How can one small protein satisfy an exposed strand edge, a leucine-rich helix and loops that mix charged and greasy side chains? That is the problem posed by this site on a glycoside hydrolase GH146 substrate-binding domain-containing protein from Gemmatimonadaceae.

The target sequence is: MMSRLLALATALSASLAFSPPVDRRVVDTVIAGNAESELAHGYAGHDDWAGVQNDTTFRQANGWMRYALTTFDDTEVTIACVFAGSRDSTRHFDLIVEDSVVARATLAPTDSASRTLELRVPFGVTRGRTNIAVVLRGREGRTPALRSLSVLQDHHELATTVH

The starting design, a 91-residue minibinder, is: DRWRLRDEDGKDLNSLAKVENFMDPEKEKREQLDFGAEKMAESAKRMLKILAKIAKNAKDEEKAEKLLDKLEAEVLKFQRAAKNYKYVANQ

In silico complex, binder last:
Amino acid sequence: MMSRLLALATALSASLAFSPPVDRRVVDTVIAGNAESELAHGYAGHDDWAGVQNDTTFRQANGWMRYALTTFDDTEVTIACVFAGSRDSTRHFDLIVEDSVVARATLAPTDSASRTLELRVPFGVTRGRTNIAVVLRGREGRTPALRSLSVLQDHHELATTVH
Amino acid sequence: DRWRLRDEDGKDLNSLAKVENFMDPEKEKREQLDFGAEKMAESAKRMLKILAKIAKNAKDEEKAEKLLDKLEAEVLKFQRAAKNYKYVANQ
Repeated sequence: MMSRLLALATALSASLAFSPPVDRRVVDTVIAGNAESELAHGYAGHDDWAGVQNDTTFRQANGWMRYALTTFDDTEVTIACVFAGSRDSTRHFDLIVEDSVVARATLAPTDSASRTLELRVPFGVTRGRTNIAVVLRGREGRTPALRSLSVLQDHHELATTVH
Repeated sequence: DRWRLRDEDGKDLNSLAKVENFMDPEKEKREQLDFGAEKMAESAKRMLKILAKIAKNAKDEEKAEKLLDKLEAEVLKFQRAAKNYKYVANQ
């Protein structure tokens, strides 16, 4: 008992020292258009469809698509949306987290095969939650074709690092 | 800079996007610091309660060791909250 108390007191004292910088990590990912992944992430949708483009699944919506993703409740969340490229149309959509519109986005055409939108979510929307609902909703037409949706957070690199 | 767009090779595509987002960077930092302080305070309170139970049960070795397991878990929670607080404060 005494040695364990001393070890815990030492660990607590060490936590007051200056910590090294954290690295951002992927906490959770859903693969759009993949039935197993979507089922695991509470998929729901309205006026949406799945498909395959260049051997990669996607989901797209005139209405909306919704996924539940795992988070850590004490650090800022960044949402990363990987979209298929599109050479012919500008796409407009809202990003909604827990019933709050966190962004309104317009994506112009591109020759790139894919593109990733990273967006920081207001902390007040995600604080205290270990699971968040993320919705992409078409605005003035259909969303871009979503390939994947990820949660990125810095906090957990400190918790999982063996150094 | 609350958003960015990149292609598959990491090339900057920001000129191909318009993103209206609803963030106040100063408010966001304050909210994160406040939450972190709340977490540290809550953890400290729980640690004190566990320590009081350890003192009360010091002669019951099995019970004391279970209470030490709970204390260890709480110390780790405090450490995480403190590290997050320091990280945010230095941004």

Every structure and effect here is computed rather than measured, with effects judged by comparing predicted interfaces. Each mutant is built on the running best, initially the starting design, and ranked against it.

What does p.Trp3Tyr do in the binder's first strand?

It is predicted to be harmless. Tryptophan rests against target Leu119, whereas the smaller tyrosine only grazes Leu117, Glu118 and Leu119. Binder Arg4 and Leu5 lose some packing, but binder Val19 now reaches Leu119, which may compensate. The replacement is not kept.

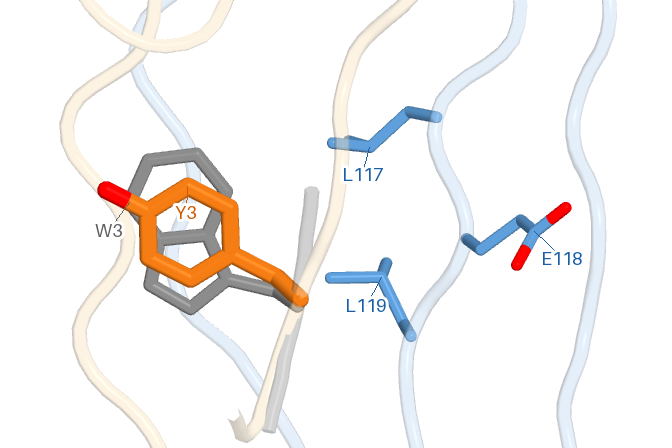
The p.Trp3Tyr site, with the old side chain gray, the new one orange and target Leu117, Glu118 and Leu119 blue. Here and below, any dashes link polar atoms that lie close in one sampled model; only those that persist from model to model count as bonds in the text.

How does p.Glu38Gln, in the binder's first helix, fare?

The predicted effect is neutral. Glutamate forms a salt bridge with target Arg127, which the uncharged glutamine hardly contacts. That bridge seems to contribute little by itself, and the running best stands.

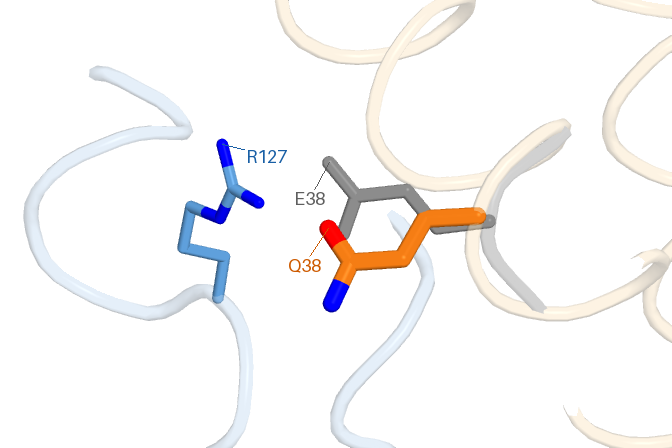
The p.Glu38Gln replacement beside target Arg127.

What follows when p.Lys18Glu reverses a charge in the second strand?

The reversal is predicted to be harmless and is set aside. Either residue pairs with target Thr106 through backbone hydrogen bonding, which does not require a particular side-chain charge.

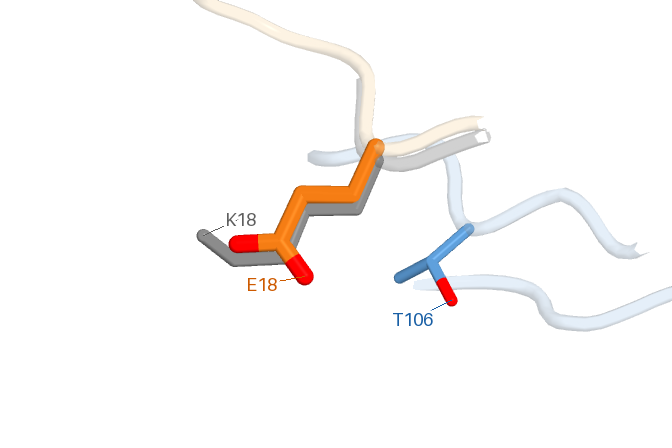
The p.Lys18Glu replacement opposite target Thr106.

Does p.Gln32Met matter in the first helix?

No real change is predicted. Methionine preserves glutamine's contact with target Phe123 and also leans on Glu76, while binder Glu28 no longer sits close to that acid. These shifts bring no net advantage, so glutamine stays.

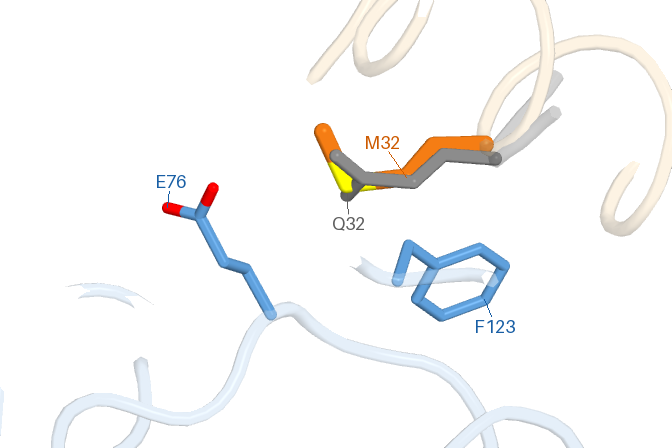
The p.Gln32Met replacement with target Glu76 and Phe123.

What about p.Glu28Arg, a turn earlier in that helix?

It is predicted to be harmful. Glutamate lies near the like charge of target Glu76, but it also rests on Pro122 and hydrogen-bonds to the Phe123 backbone. Arginine makes a salt bridge with Glu76, gives up those loop contacts and approaches the positive target Arg120. The lost fit and new repulsion probably outweigh the bridge and the contacts gained by binder Gln32 and Asn84. The mutant is dropped.

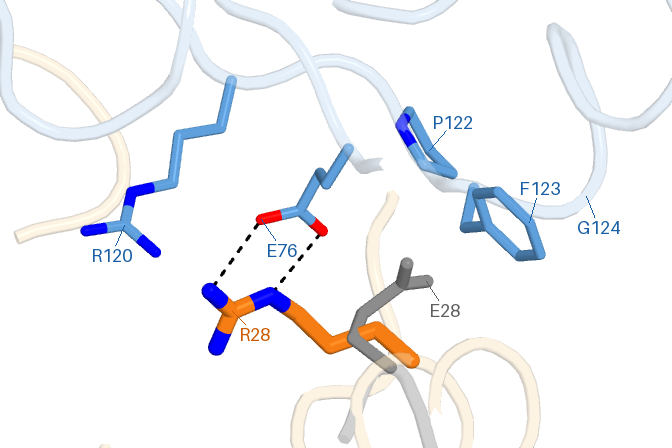
The p.Glu28Arg replacement among target Glu76, Arg120, Pro122, Phe123 and Gly124.

How does a binder loop respond to p.Ala58Pro?

The predicted effect is neutral. Alanine only brushes target Met1, and proline has no consistent target partner, so little appears to be at stake. Alanine remains.

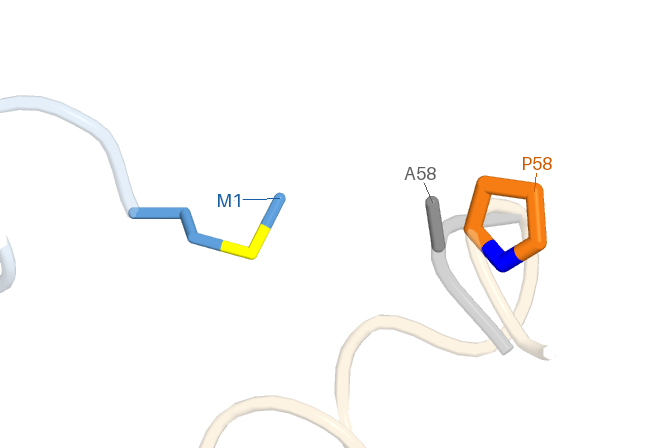
The p.Ala58Pro replacement near target Met1.

What comes of adding bulk to the first helix with p.Met47Trp?

This is predicted to be harmless. Both side chains lie against target Leu12, and the larger ring finds no new partner. Elsewhere, binder Lys39 loses its bridge to target Asp73, while binder Glu28 is no longer near target Glu76. The running best is unchanged.

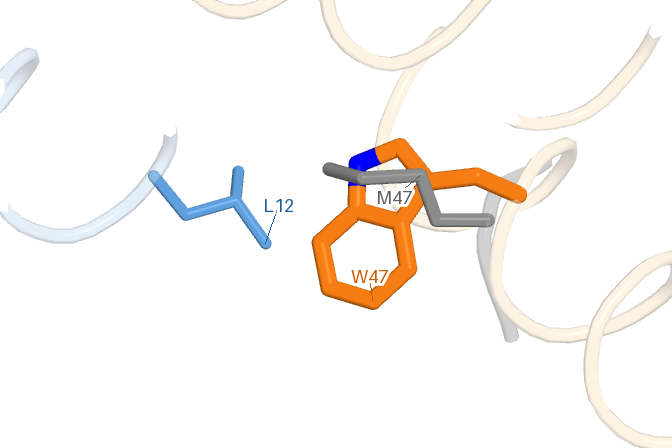
The p.Met47Trp replacement against target Leu12.

Where does p.Asn84Thr, in the second helix, rank?

Its predicted effect is neutral. Threonine retains asparagine's hydrogen bond to target Asp74, packs against that residue and also bonds to His156. The added contacts do not explain the level result, and asparagine is retained.

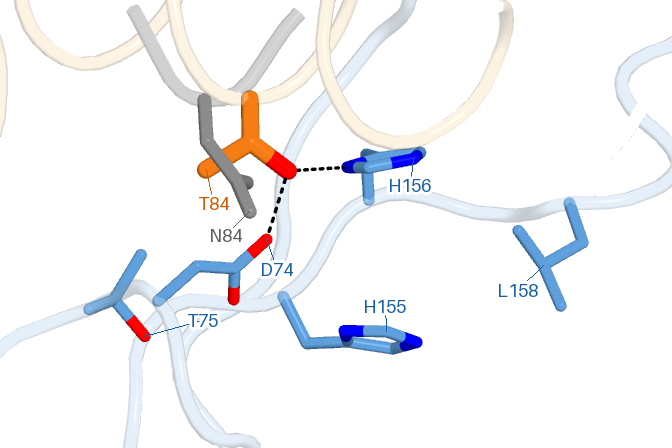
The p.Asn84Thr replacement with target Asp74, Thr75, His155, His156 and Leu158.

What happens when p.Gln32Arg adds a positive charge to the first helix?

The replacement is predicted to be harmless and is not adopted. Like methionine, arginine keeps the contact with target Phe123 and adds one with Glu76, yet no salt bridge forms. The position seems to accept long side chains of quite different chemistry.

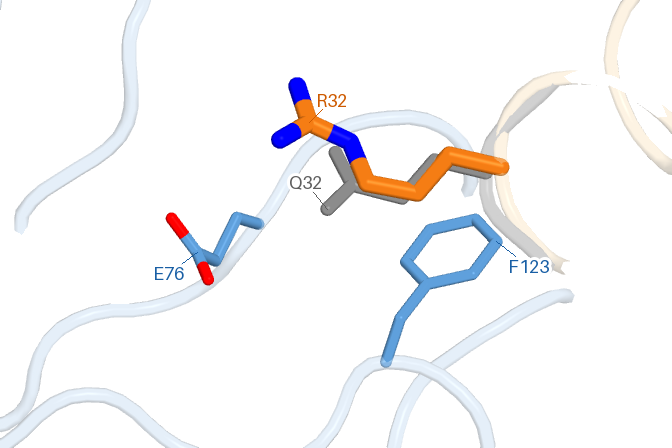
The p.Gln32Arg replacement beside target Glu76 and Phe123.

Does trimming a loop side chain with p.Leu13Ala make a difference?

Essentially none is predicted. Leucine skims target Thr110, Ser112 and Arg115, and alanine skims only Arg115. Nearby binder residues gain some contacts and lose others, suggesting an adaptable loop. Leucine stays.

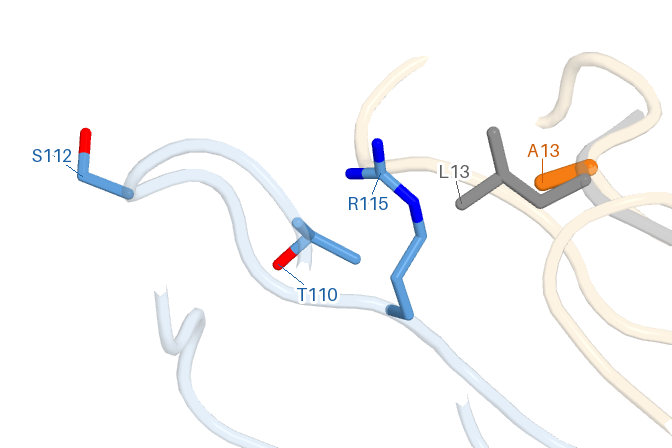
The p.Leu13Ala replacement near target Thr110, Ser112 and Arg115.

How does p.Lys83Phe fare in the second helix?

It is predicted to be helpful. Lysine packs only against target Leu158, whereas phenylalanine also reaches Ser15, Pro20 and His156. The ring probably fills the space between these segments without the cost of burying a charge. Although binder Lys39 loses its salt bridge and Lys86 a hydrogen bond to the target backbone, this mutant becomes the running best.

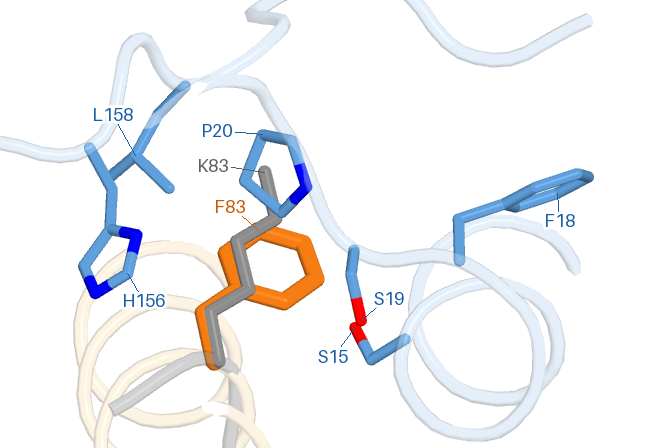
The p.Lys83Phe replacement among target Ser15, Phe18, Ser19, Pro20, His156 and Leu158.

With binder Phe83 carried forward, what does p.Phe35Gln do in the first helix?

The predicted effect is negative. Phenylalanine spans target Asp73, Asp74, Phe123 and Arg127, but glutamine holds only Phe123 and Arg127, and binder Glu38 loses its salt bridge. A flexible amide apparently covers this surface less well than a broad ring, so phenylalanine remains.

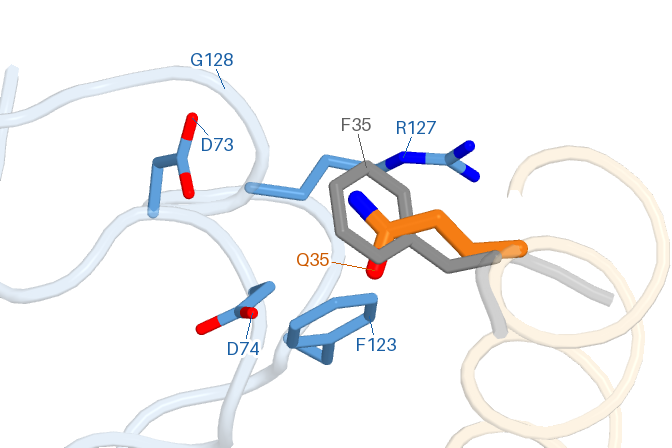
The p.Phe35Gln replacement with target Asp73, Asp74, Phe123, Arg127 and Gly128.

What if p.Glu65Asp shortens an acid in the second helix?

That is predicted to be harmless. Either carboxylate forms a salt bridge with target Arg4, whose flexible side chain can presumably absorb the difference in reach. The running best keeps glutamate.

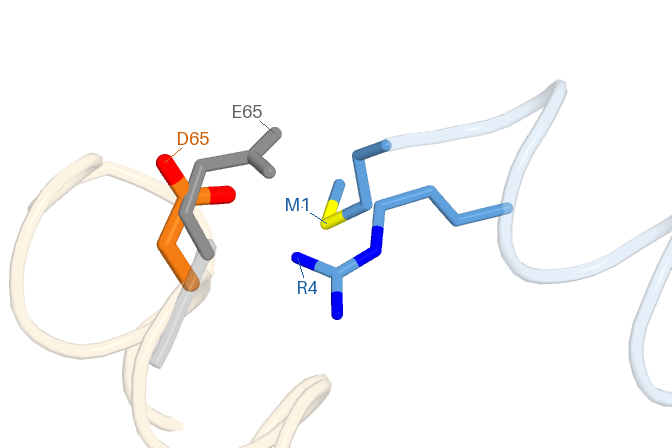
The p.Glu65Asp replacement beside target Met1 and Arg4.

What is the effect of p.Glu8Arg, just past the first strand?

It is predicted to be neutral. Glutamate touches target Ala113 and hydrogen-bonds to the backbone there and at Ser114, while arginine merely grazes Ser114. Binder Leu5, Asn21 and Glu31 also lose contacts. Why these losses cost so little is unclear, and the replacement is not carried forward.

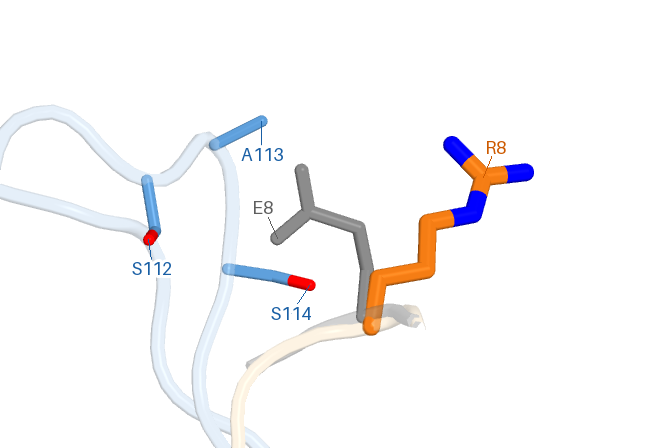
The p.Glu8Arg replacement near target Ser112, Ala113 and Ser114.

How does the second strand take an aromatic ring, as in p.Lys18Tyr?

The ring is predicted to be harmless. Backbone pairing with target Thr106 persists, as it does with glutamate, again suggesting that the main chain does the work. Lysine stays.

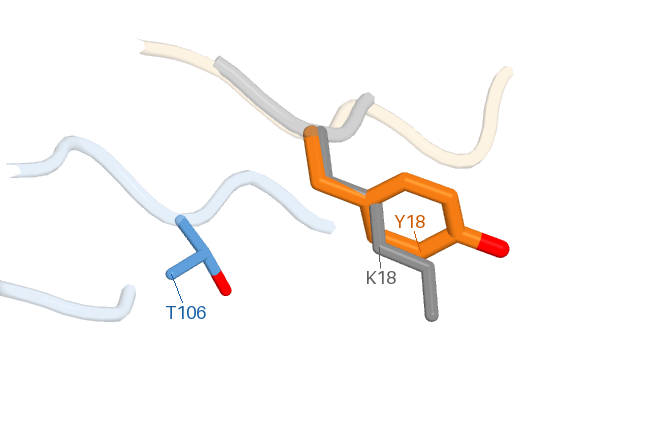
The p.Lys18Tyr replacement opposite target Thr106.

What does p.Glu28Asn do in the first helix?

The predicted effect is positive. Asparagine hydrogen-bonds to target Glu76, where glutamate presents a like charge. It preserves the Pro122 contact and the bond to the Phe123 backbone, and adds a bond to the Val121 backbone and packing against Phe123. Binder Phe22 also gains backbone pairing with target Val102, though some packing is lost elsewhere. A short, neutral amide plausibly relieves repulsion while keeping the loop fit that arginine sacrifices. This mutant becomes the running best.

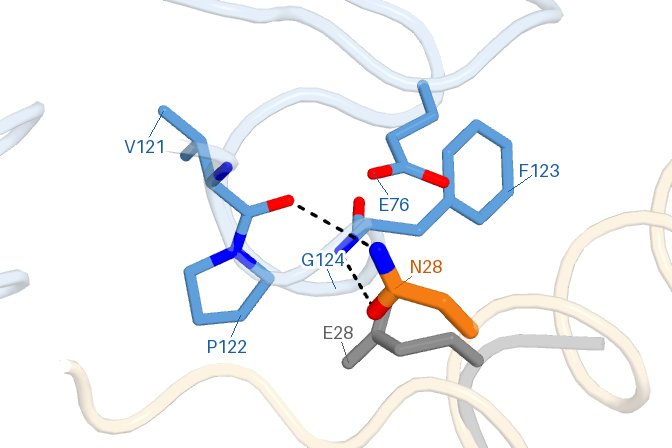
The p.Glu28Asn replacement among target Glu76, Val121, Pro122, Phe123 and Gly124.

Which design ranks highest overall?

The one carrying p.Lys83Phe and p.Glu28Asn ranks far above the start, and its interface is predicted with confidence.

Its sequence is: DRWRLRDEDGKDLNSLAKVENFMDPEKNKREQLDFGAEKMAESAKRMLKILAKIAKNAKDEEKAEKLLDKLEAEVLKFQRAAFNYKYVANQ

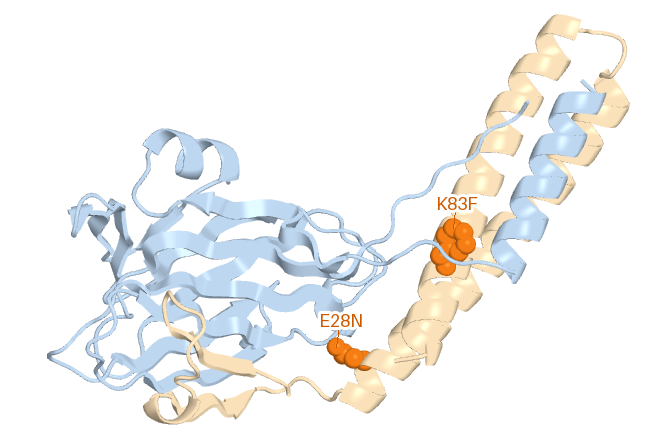
The whole complex, with the target pale blue, the binder pale orange and the side chains from p.Glu28Asn and p.Lys83Phe as orange spheres.

What does this target want from a binder?

The predictions favor phenylalanine at binder position 83, between target Ser15, Pro20, His156 and Leu158, and at position 35, across target Asp74, Phe123 and Arg127. At position 28 they favor a compact, neutral amide that bonds to both target Glu76 and the backbone of Val121 and Phe123.

Around these positions, the modelled binder strands pair with the target backbone near Thr106 and Glu118. The second helix lays Leu68, Leu71, Val75 and Phe78 along target Leu5, Leu8 and Leu12 and surrounds target Arg4 with acids, although no mutant tests that nonpolar row.

The predictions argue against arginine at binder position 28, despite its salt bridge, and against glutamine in place of the ring at 35. The replacements tried at 3, 8, 13, 18, 32, 38, 47, 58, 65 and 84 make little difference, so an extra contact or an opposite charge alone should not be expected to strengthen binding.